# A nanobody for a Rhizorhabdus monooxygenase

The target was an antibiotic biosynthesis monooxygenase from Rhizorhabdus.

Target sequence: MVYVVAELSVRPGTEAEFEAVAAELMQEVRAREPEVQLYQFTKIRGRDGVYRVIERYASEAALEKHMAEPHLRAAMEKMGPLLAARPQLEKCDPVGVA

Starting nanobody, numbered sequentially along the chain: EVQLVESGGGLVQAGGSLRLFCAASGFDSDAWLMAWLRQAPGKRREWVALIDDDGDTYYADSVKDRFTISRDNAKNTVSLQMNSLKPEDTAIYFCARWADGGRLLWGQGTQVTVSS

Predicted complex (target, then binder):
């Protein structure tokens, strides 16, 4: 099981367009990628235009497959012009086992 | 002005190997993500391989274990080693990069033709 936390910052005034692309991407992931267990864009409270993407994959293979999906690549092409800064991604292992 | 220039394409027999190179001219920022894409005749452009600024790599299922993407951050270059080539790998290959500020850049492509 692999967790990913990403931070995305968008240019002022592009929030609505960014969120629309994010909504489409989340729908595609949920419809097409059953091994992606959690995939949610969230807004950071008190930091306008800054988002966290919270992700959980069943395996390393699921993450690798997700990174190659055409719908992810299409969303990245649409989001790229909206970004104010380099995306930051961190792969994380779970602490403990429930 | 920034240009990405691909090289290393050509004609190769099935089972053979090629190495593609992509260099950026006039560009001095670190790319956070670099990639290779390809477009076969009559098909949509598809992602082939990508590499992030930590050196983690991701591949399309169709090329996994045959292709290797590498980057040299000091030279701002990316390469694609293609082994065990198949006729299905015939395409125009494009390099792409996301630079700071989120801008997607890509080159004009290099032709790879794999004969049976």
């Amino acid at each position: 099981m692999v967790y990913v936390v990403a931070e995305l910052s968008v240019r002022p005034g592009t929030e609505a367009e960014f969120e629309a692309v994010a909504a489409e991407l989340m729908q595609e992931v949920r419809a097409r990628e059953p091994e992606v267990q959690l995939y949610q864009f969230t807004k950071i409270r008190g930091r306008d235009g800054v988002y966290r993407v919270i992700e959980r994959y069943a395996s390393e293979a699921a993450l690798e497959k997700h990174m190659a999906e055409p719908h992810l690549r299409a969303a990245m092409e649409k989001m790229g012009p909206l970004l104010a800064a380099r995306p930051q991604l961190e792969k994380c292992d779970p602490v403990g086992v429930a | 002005e920034v240009q990405l220039v691909e090289s290393g394409g050509g004609l190769v027999q099935a089972g053979g190997s090629l190495r593609l190179f992509c260099a950026a001219s006039g560009f001095d920022s670190d790319a956070w993500l670099m990639a290779w894409l390809r477009q076969a005749p009559g098909k949509r452009r598809e992602w082939v391989a990508l590499i992030d600024d930590d050196g983690d790599t991701y591949y399309a299922d169709s090329v996994k274990d045959r292709f290797t993407i590498s980057r040299d951050n000091a030279k701002n270059t990316v390469s694609l080693q293609m082994n065990s080539l198949k006729p299905e790998d015939t395409a125009i290959y494009f390099c792409a990069r996301w630079a700071d500020g989120g801008r997607l850049l890509w080159g004009q492509g290099t032709q790879v033709t794999v004969s049976s």

All structures and binding effects here were computed predictions, not measurements.

## The CDR loops

The first variant combined S29V in CDR1 with A99G and D100G in CDR3. The old residues had no contacts to assign, since the starting nanobody could not be placed reliably. The trio was predicted to help binding and became the baseline. Val29 made no consistent contact, while Gly99 grazed target Gly80 and Leu83, and Gly100 brushed target residues 83–85. The glycines may have let the loop settle closer, though no substitution could be credited alone.

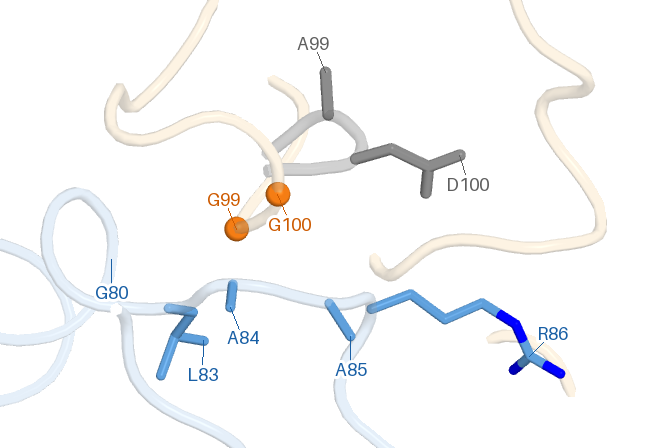
D100G and A99G near target Gly80 and Leu83 through Arg86, with old side chains gray, new ones orange and the target blue. Each close-up shows one of several predicted models, with close polar atoms joined by dashes; the discussion ignores those that don't recur across predictions.

Next came L50I, D56N, Y59W and G99E. Asp56 had formed a salt bridge with target Lys91, while Leu50, Tyr59 and Gly99 had lightly touched target Met67, Ala68 and Gly80/Leu83, respectively. Applied to this binder, the set was predicted to be highly detrimental, leaving no dependable pose. Asparagine lacks the charge for a salt bridge, and glutamate may have crowded position 99.

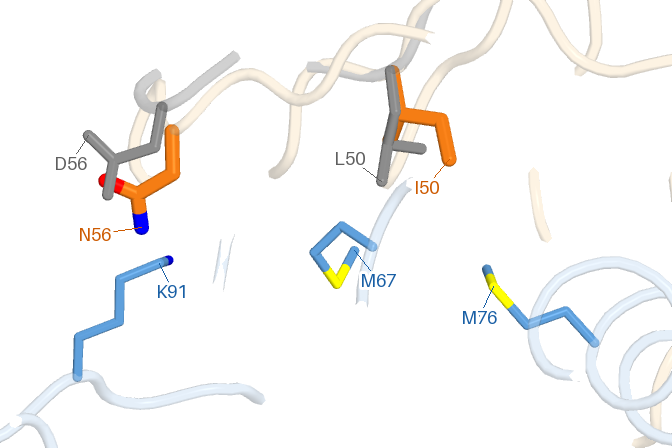
D56N and L50I overlaid on the baseline pose, with target Met67, Met76 and Lys91.

W98Y, G101S, G102L and R103K all fell in CDR3. Trp98 had nestled against target Leu8, Met76, Gly80, Leu83 and Pro87 and hydrogen-bonded to the Met76 backbone. The other three had skimmed the target around Pro81 to Ala84. This was a large predicted loss for binding, and the placement became uncertain. Tyrosine probably could not reproduce both the indole's broad surface and its hydrogen bond geometry.

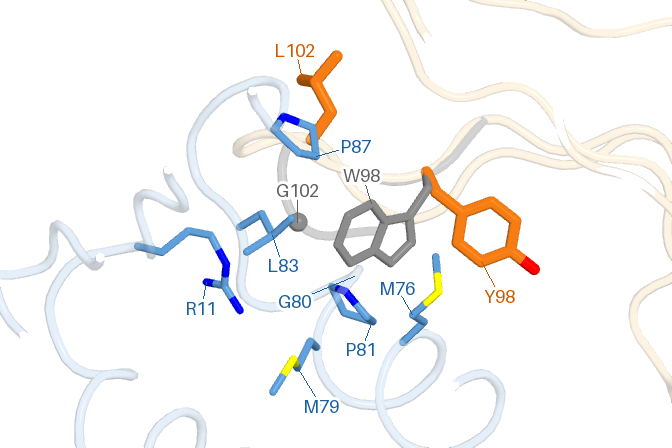
W98Y and G102L on the baseline pose, near target Met76, Gly80, Leu83 and Pro87.

## CDR3 and the surface around target Pro81

Consider L104I, at a leucine that had only just reached target Pro81. It was predicted to help binding greatly and was carried forward. Ile104 sat against target Glu77, Gly80 and Pro81, and new backbone-to-backbone hydrogen bonds joined binder Gly101 to target Ala84 and binder Gly102 to target Leu83. Isoleucine branches closer to the main chain than leucine does, which may have both suited the helix surface and steadied the neighboring loop.

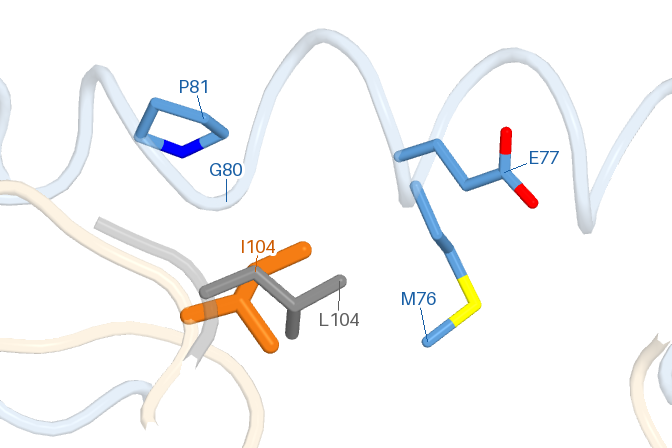
L104I beside target Met76, Glu77, Gly80 and Pro81.

Another variant carried D56Q, Y58I, G100H and I104Q. Beyond Asp56's salt bridge and Ile104's helix contacts, Tyr58 had rested on target Glu64 and Met67, and Gly100 had skirted target residues 83–86. These substitutions were predicted to be very harmful, and no reliable complex emerged. Giving up a charge, an aromatic ring and a branched hydrophobe together offered several plausible causes.

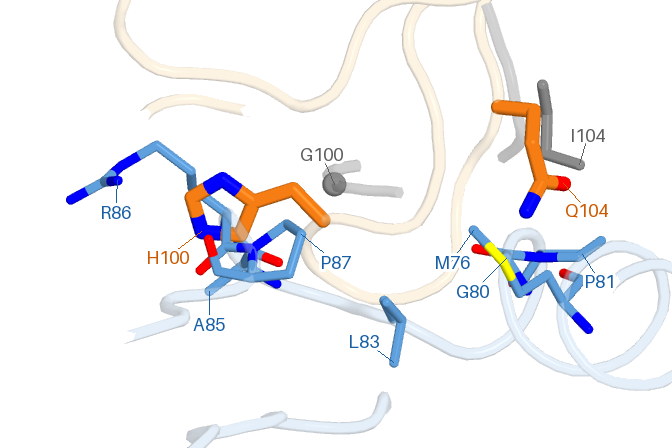
I104Q and G100H superimposed on the baseline pose, near target Gly80, Pro81, Leu83 and Ala85.

A31D, G100I and G102F followed. Ala31 had hydrogen-bonded through its backbone to target Arg86, Gly100 had lain alongside target residues 83–86, and Gly102 had bonded to the backbone of target Leu83. The result was a steep loss in predicted binding, with no settled pose. Where two main chains approach so closely, bulky side chains may have had nowhere to go.

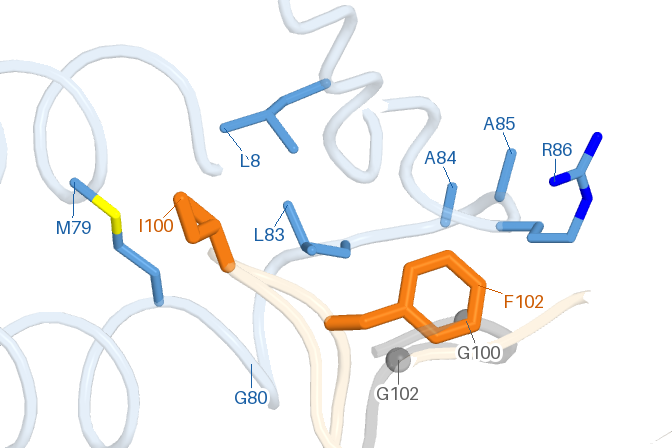
G100I and G102F placed on the baseline pose, with target Gly80 and Leu83 through Arg86.

Take D56E, Y58L and G102A, at the residues that had engaged target Lys91, Glu64/Met67 and the Leu83 backbone, respectively. They were expected to hurt binding badly, and the nanobody lost its defined position. Even modest substitutions can alter geometry: glutamate keeps the charge but reaches farther, leucine lacks a flat ring, and alanine restricts backbone angles. Any of these could have mattered.

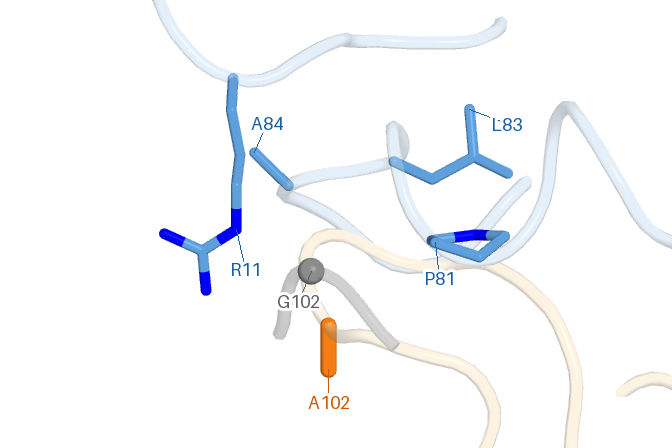
G102A on the baseline pose, beside target Arg11, Pro81, Leu83 and Ala84.

G99A alone restored the starting residue where glycine had grazed target Gly80, Leu83 and Pro87. In this binder it was predicted to be severely detrimental, leaving the pose unresolved. That one methyl group did so much suggested that position 99 had no spare room, or needed a backbone shape that favors glycine. Its light contacts had understated its importance.

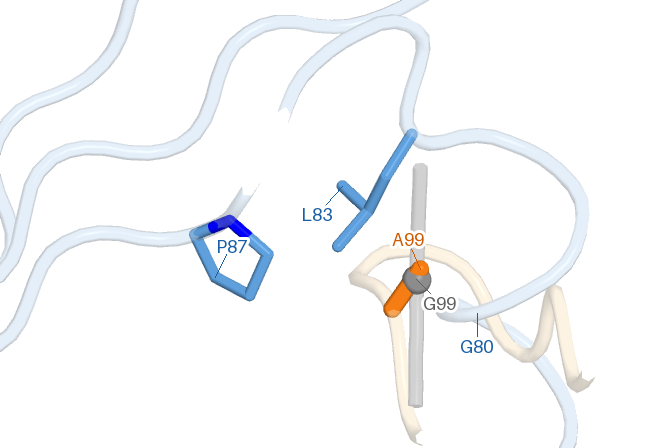
G99A overlaid on the baseline pose, with target Gly80, Leu83 and Pro87.

Y59M, W98L and R103Y came as a group. Tyr59 had brushed target Ala68, Arg103 had skimmed target Gly80, Pro81 and Leu83, and Trp98 had covered the patch around target Met76. The group was a major loss for modelled binding and gave no trustworthy placement. W98L was the likeliest cause, since leucine is smaller and its side chain cannot donate a hydrogen bond.

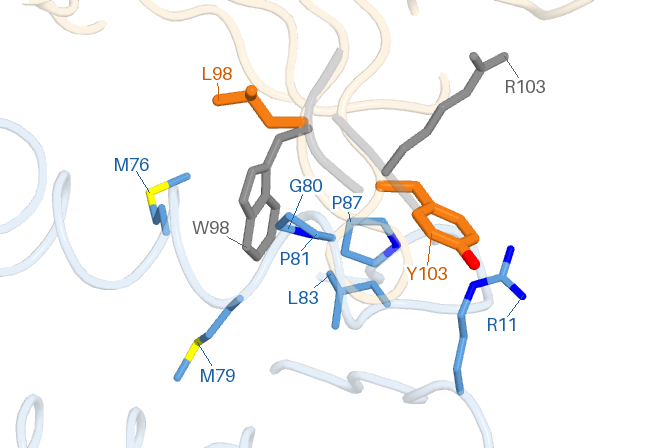
W98L and R103Y on the baseline pose, near target Met76, Gly80, Pro81 and Leu83.

## CDR1, CDR2 and the stretch from target Arg86 to Lys91

Now to W32L, D53L, G99A and R103L. Trp32 had leaned on target Arg86 and Pro87, Asp53 had just reached target Arg86 and Leu89, and Gly99 and Arg103 had lain near target Gly80 and Leu83. The variant was predicted to weaken binding sharply, with no clear pose. Since G99A had done that alone, little could be learned about the other three.

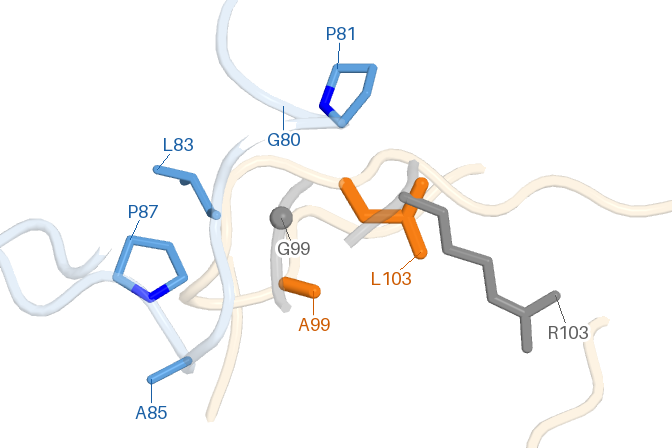
R103L and G99A superimposed on the baseline pose, with target Gly80, Pro81, Leu83 and Pro87.

D54I was combined with G99Q, G101E and G102R. Asp54 had made its own salt bridge to target Lys91, Gly99 had sat near target Leu83, and Gly101 and Gly102 had bonded to the target backbone. The combination was computed to be strongly detrimental, and the complex became ill-defined. Isoleucine cannot pair with lysine's charge, and three long side chains probably disrupted the glycine-rich turn.

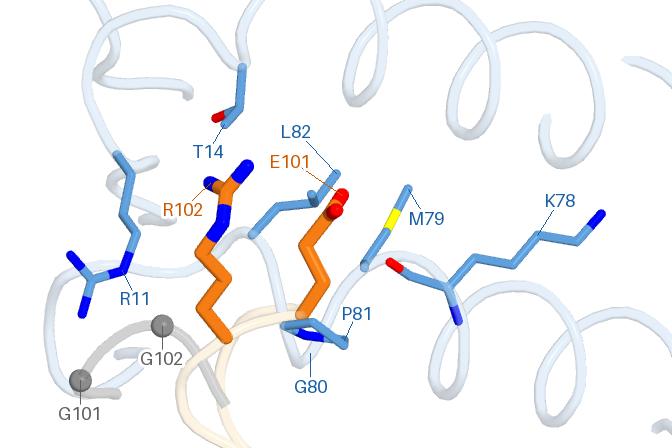
G101E and G102R placed on the baseline pose, near target Arg11 and Lys78 through Leu82.

L50F, D56N, G99I and G100L were tried together. Leu50 had lightly met target Met67 and Met76, Asp56 had paired with target Lys91, and both glycines had bordered target Leu83. They amounted to a large predicted loss, without a credible pose. The added hydrophobic bulk may have crowded CDR3, while D56N removed a complementary charge.

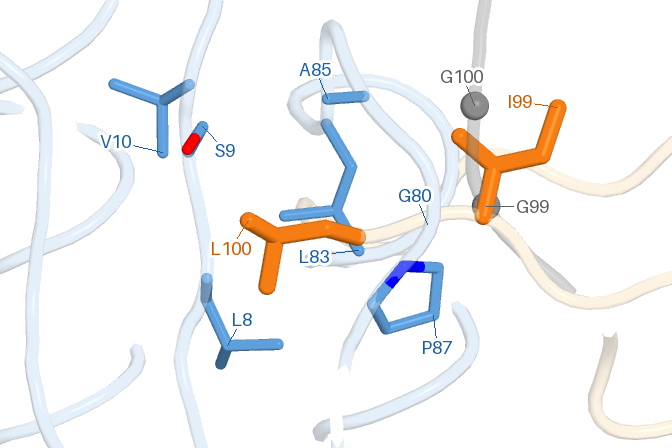
G100L and G99I on the baseline pose, near target Leu8, Leu83, Ala85 and Pro87.

## The aromatic contacts

Consider Y58F, which removed only the hydroxyl from a ring lying against target Glu64 and Met67. It was predicted to hurt binding. Phe58 kept both contacts, but binder Leu33 lost its packing against target Leu89. The nanobody may have shifted subtly, though the contacts did not explain why the hydroxyl mattered.

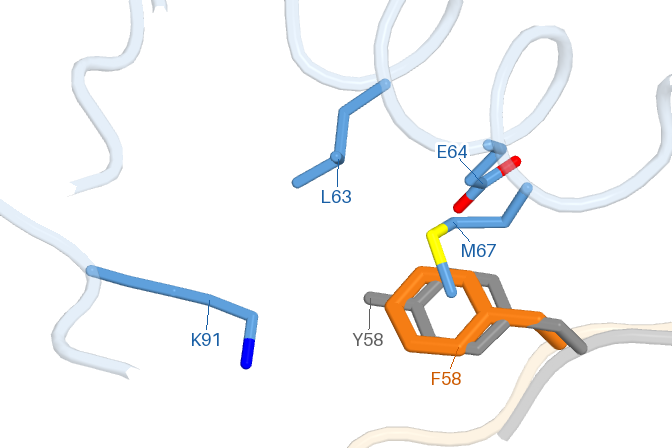
Y58F with target Leu63, Glu64, Met67 and Lys91.

W98L, G101A and G102D changed the tryptophan that had bonded to target Met76 and the glycines that had bonded to target Ala84 and Leu83. Applied to the baseline, they were predicted to be very damaging, and no firm placement remained. Shrinking the large side chain while enlarging the smallest ones probably spoiled the loop's fit.

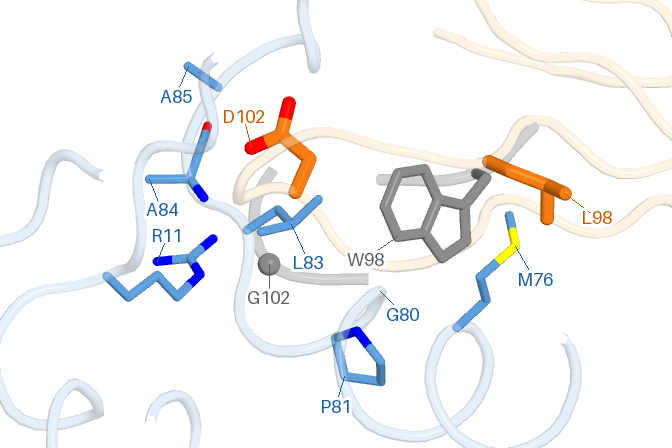
W98L and G102D overlaid on the baseline pose, near target Met76, Gly80, Leu83 and Ala84.

Then came W98F, G100L and R103K. Trp98 had spanned the patch from target Met76 to Pro87, with Gly100 and Arg103 making glancing contacts around target Leu83. This was a heavy loss for predicted binding, leaving the orientation in doubt. Phenylalanine is aromatic but lacks the indole NH, although leucine at position 100 could equally have been responsible.

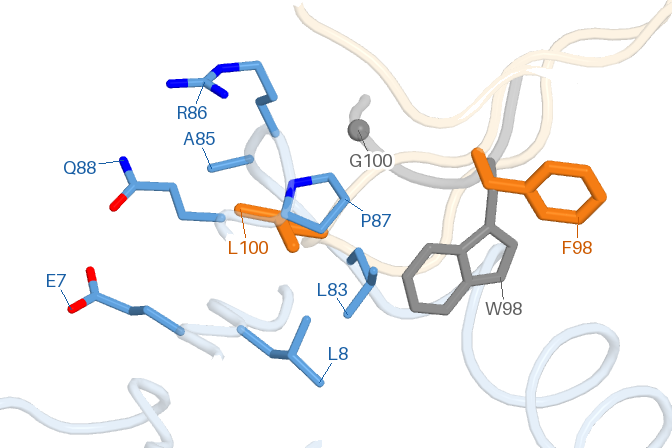
W98F and G100L on the baseline pose, near target Leu8, Leu83, Ala85 and Pro87.

Turn to A31G, L33F, D53G and T57A. Ala31's backbone had bonded to target Arg86, Leu33 had rested on target Leu89, Asp53 had grazed both, and Thr57 had made no consistent contact. The set was predicted to help binding and became the baseline. Phe33 reached target Pro87 as well as Leu89. Gly31 only brushed target Arg86 and Pro87, while binder Asp30 took up a backbone hydrogen bond to that arginine. Gly53 and Ala57 had no lasting contacts. The larger ring plausibly covered more hydrophobic surface, but its contribution was not isolated.

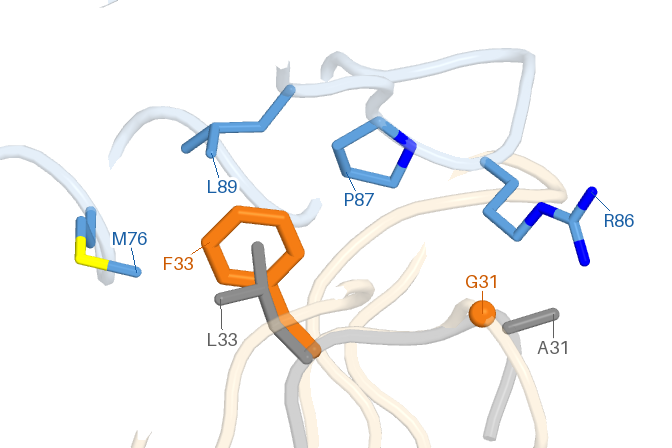
L33F and A31G beside target Met76, Arg86, Pro87 and Leu89.

F33I, Y59T and G99Q altered the ring on target Pro87 and Leu89, the tyrosine near target Ala68 and the glycine beside target Gly80 and Leu83. They were predicted to be deeply unfavorable, with no reliable binding mode. Isoleucine may have covered less of the target, and glutamine was an unlikely fit where even alanine had been costly.

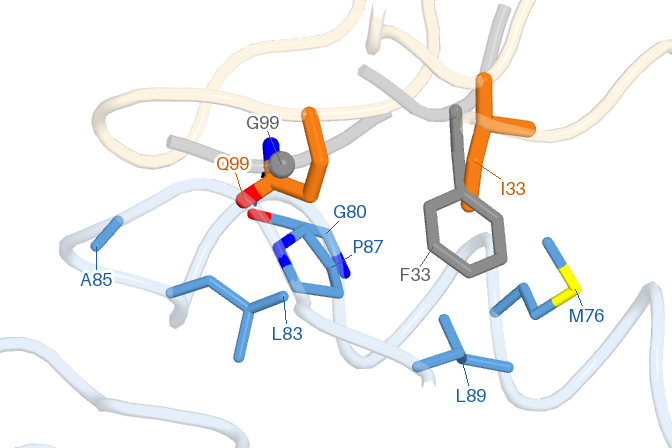
G99Q and F33I with target Gly80, Leu83, Pro87 and Leu89.

## The loops around target Met76 and Ala85

D30Q, G31D, L50W and W98E were applied together. Asp30 and Gly31 had met target Arg86, Leu50 had grazed target Met67 and Met76, and Trp98 had lain against Met76 and its neighbors. The variant was a large loss in computed binding and could not be placed convincingly. Putting a charge against that mostly nonpolar patch was probably costly, and tryptophan may have overfilled position 50.

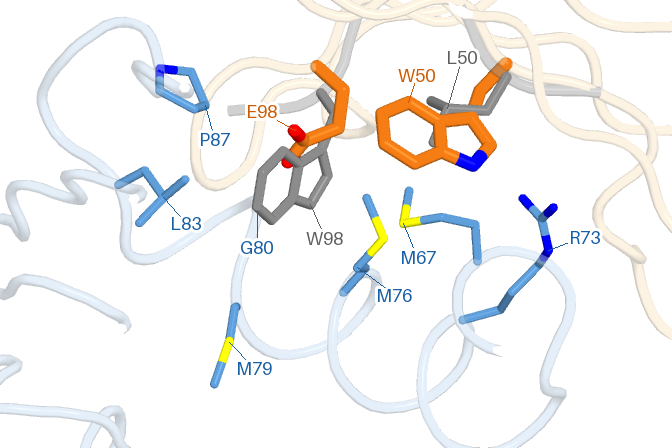
W98E and L50W superimposed on the baseline pose, near target Met67, Arg73, Met76 and Leu83.

Take G100A, at a glycine that had skimmed target Gly80 and residues 83–86. It was predicted to hurt binding, although the pose survived. Ala100 sat against target Ala85, so a firmer contact did not make a better design. The methyl group may have nudged or constrained the loop, a reading consistent with the poor showing of every variant that enlarged Gly100.

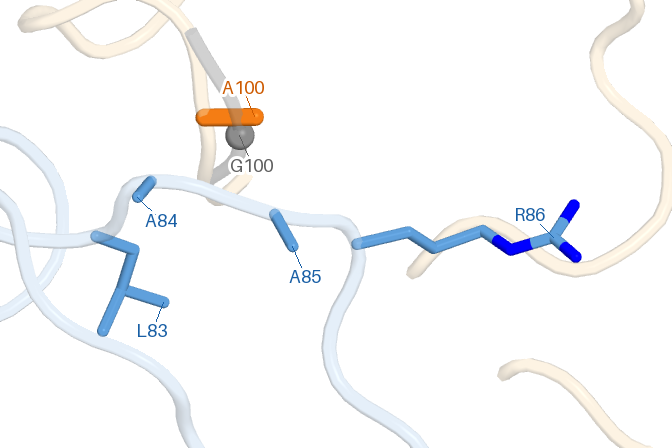
G100A beside target Leu83, Ala84, Ala85 and Arg86.

## The whole interface

The best design carried S29V, A31G, L33F, D53G, T57A, A99G, D100G and L104I. It had a confidently modelled interface and was predicted to bind far better than the start.

Final sequence: EVQLVESGGGLVQAGGSLRLFCAASGFDVDGWFMAWLRQAPGKRREWVALIDGDGDAYYADSVKDRFTISRDNAKNTVSLQMNSLKPEDTAIYFCARWGGGGRILWGQGTQVTVSS

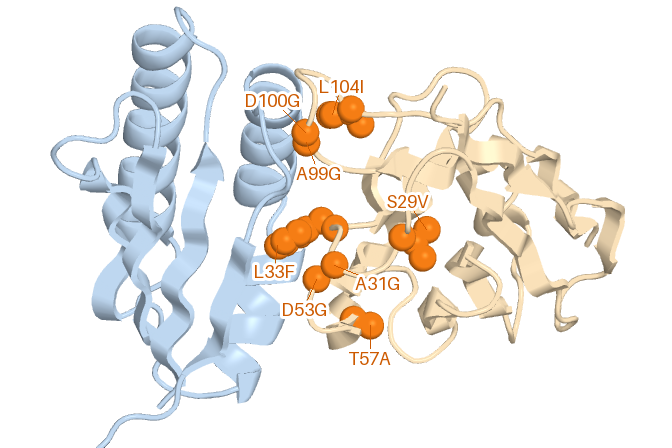
The final complex, with the target pale blue, the binder pale orange and side chains that differ from the start as orange spheres.

The predictions favored a CDR3 with a large aromatic, a run of glycines and a branched hydrophobe. Binder Trp98 covered target Leu8, Met76, Gly80, Leu83 and Pro87 while bonding to the Met76 backbone. Glycines at 99–102 followed the target closely, with Gly101 and Gly102 bonding to its main chain. Ile104 suited target Glu77, Gly80 and Pro81 much better than leucine did.

Elsewhere, the favored design set Trp32 and Phe33 against target Arg86, Pro87 and Leu89, with Asp30's backbone bonding to that arginine. Binder Asp52, Asp54 and Asp56 formed salt bridges with target Lys91, and Tyr58 lay on target Glu64 and Met67. The framework contributed Trp47 against target Arg73 and a salt bridge from Lys64 to target Glu64.

The clearest things to avoid, according to the predictions, were adding even a methyl at binder position 99 or 100 and removing Tyr58's hydroxyl. Replacing Trp98, enlarging Gly101 or Gly102, and altering Asp54 or Asp56 also looked unfavorable, though those substitutions were only ever tried alongside others.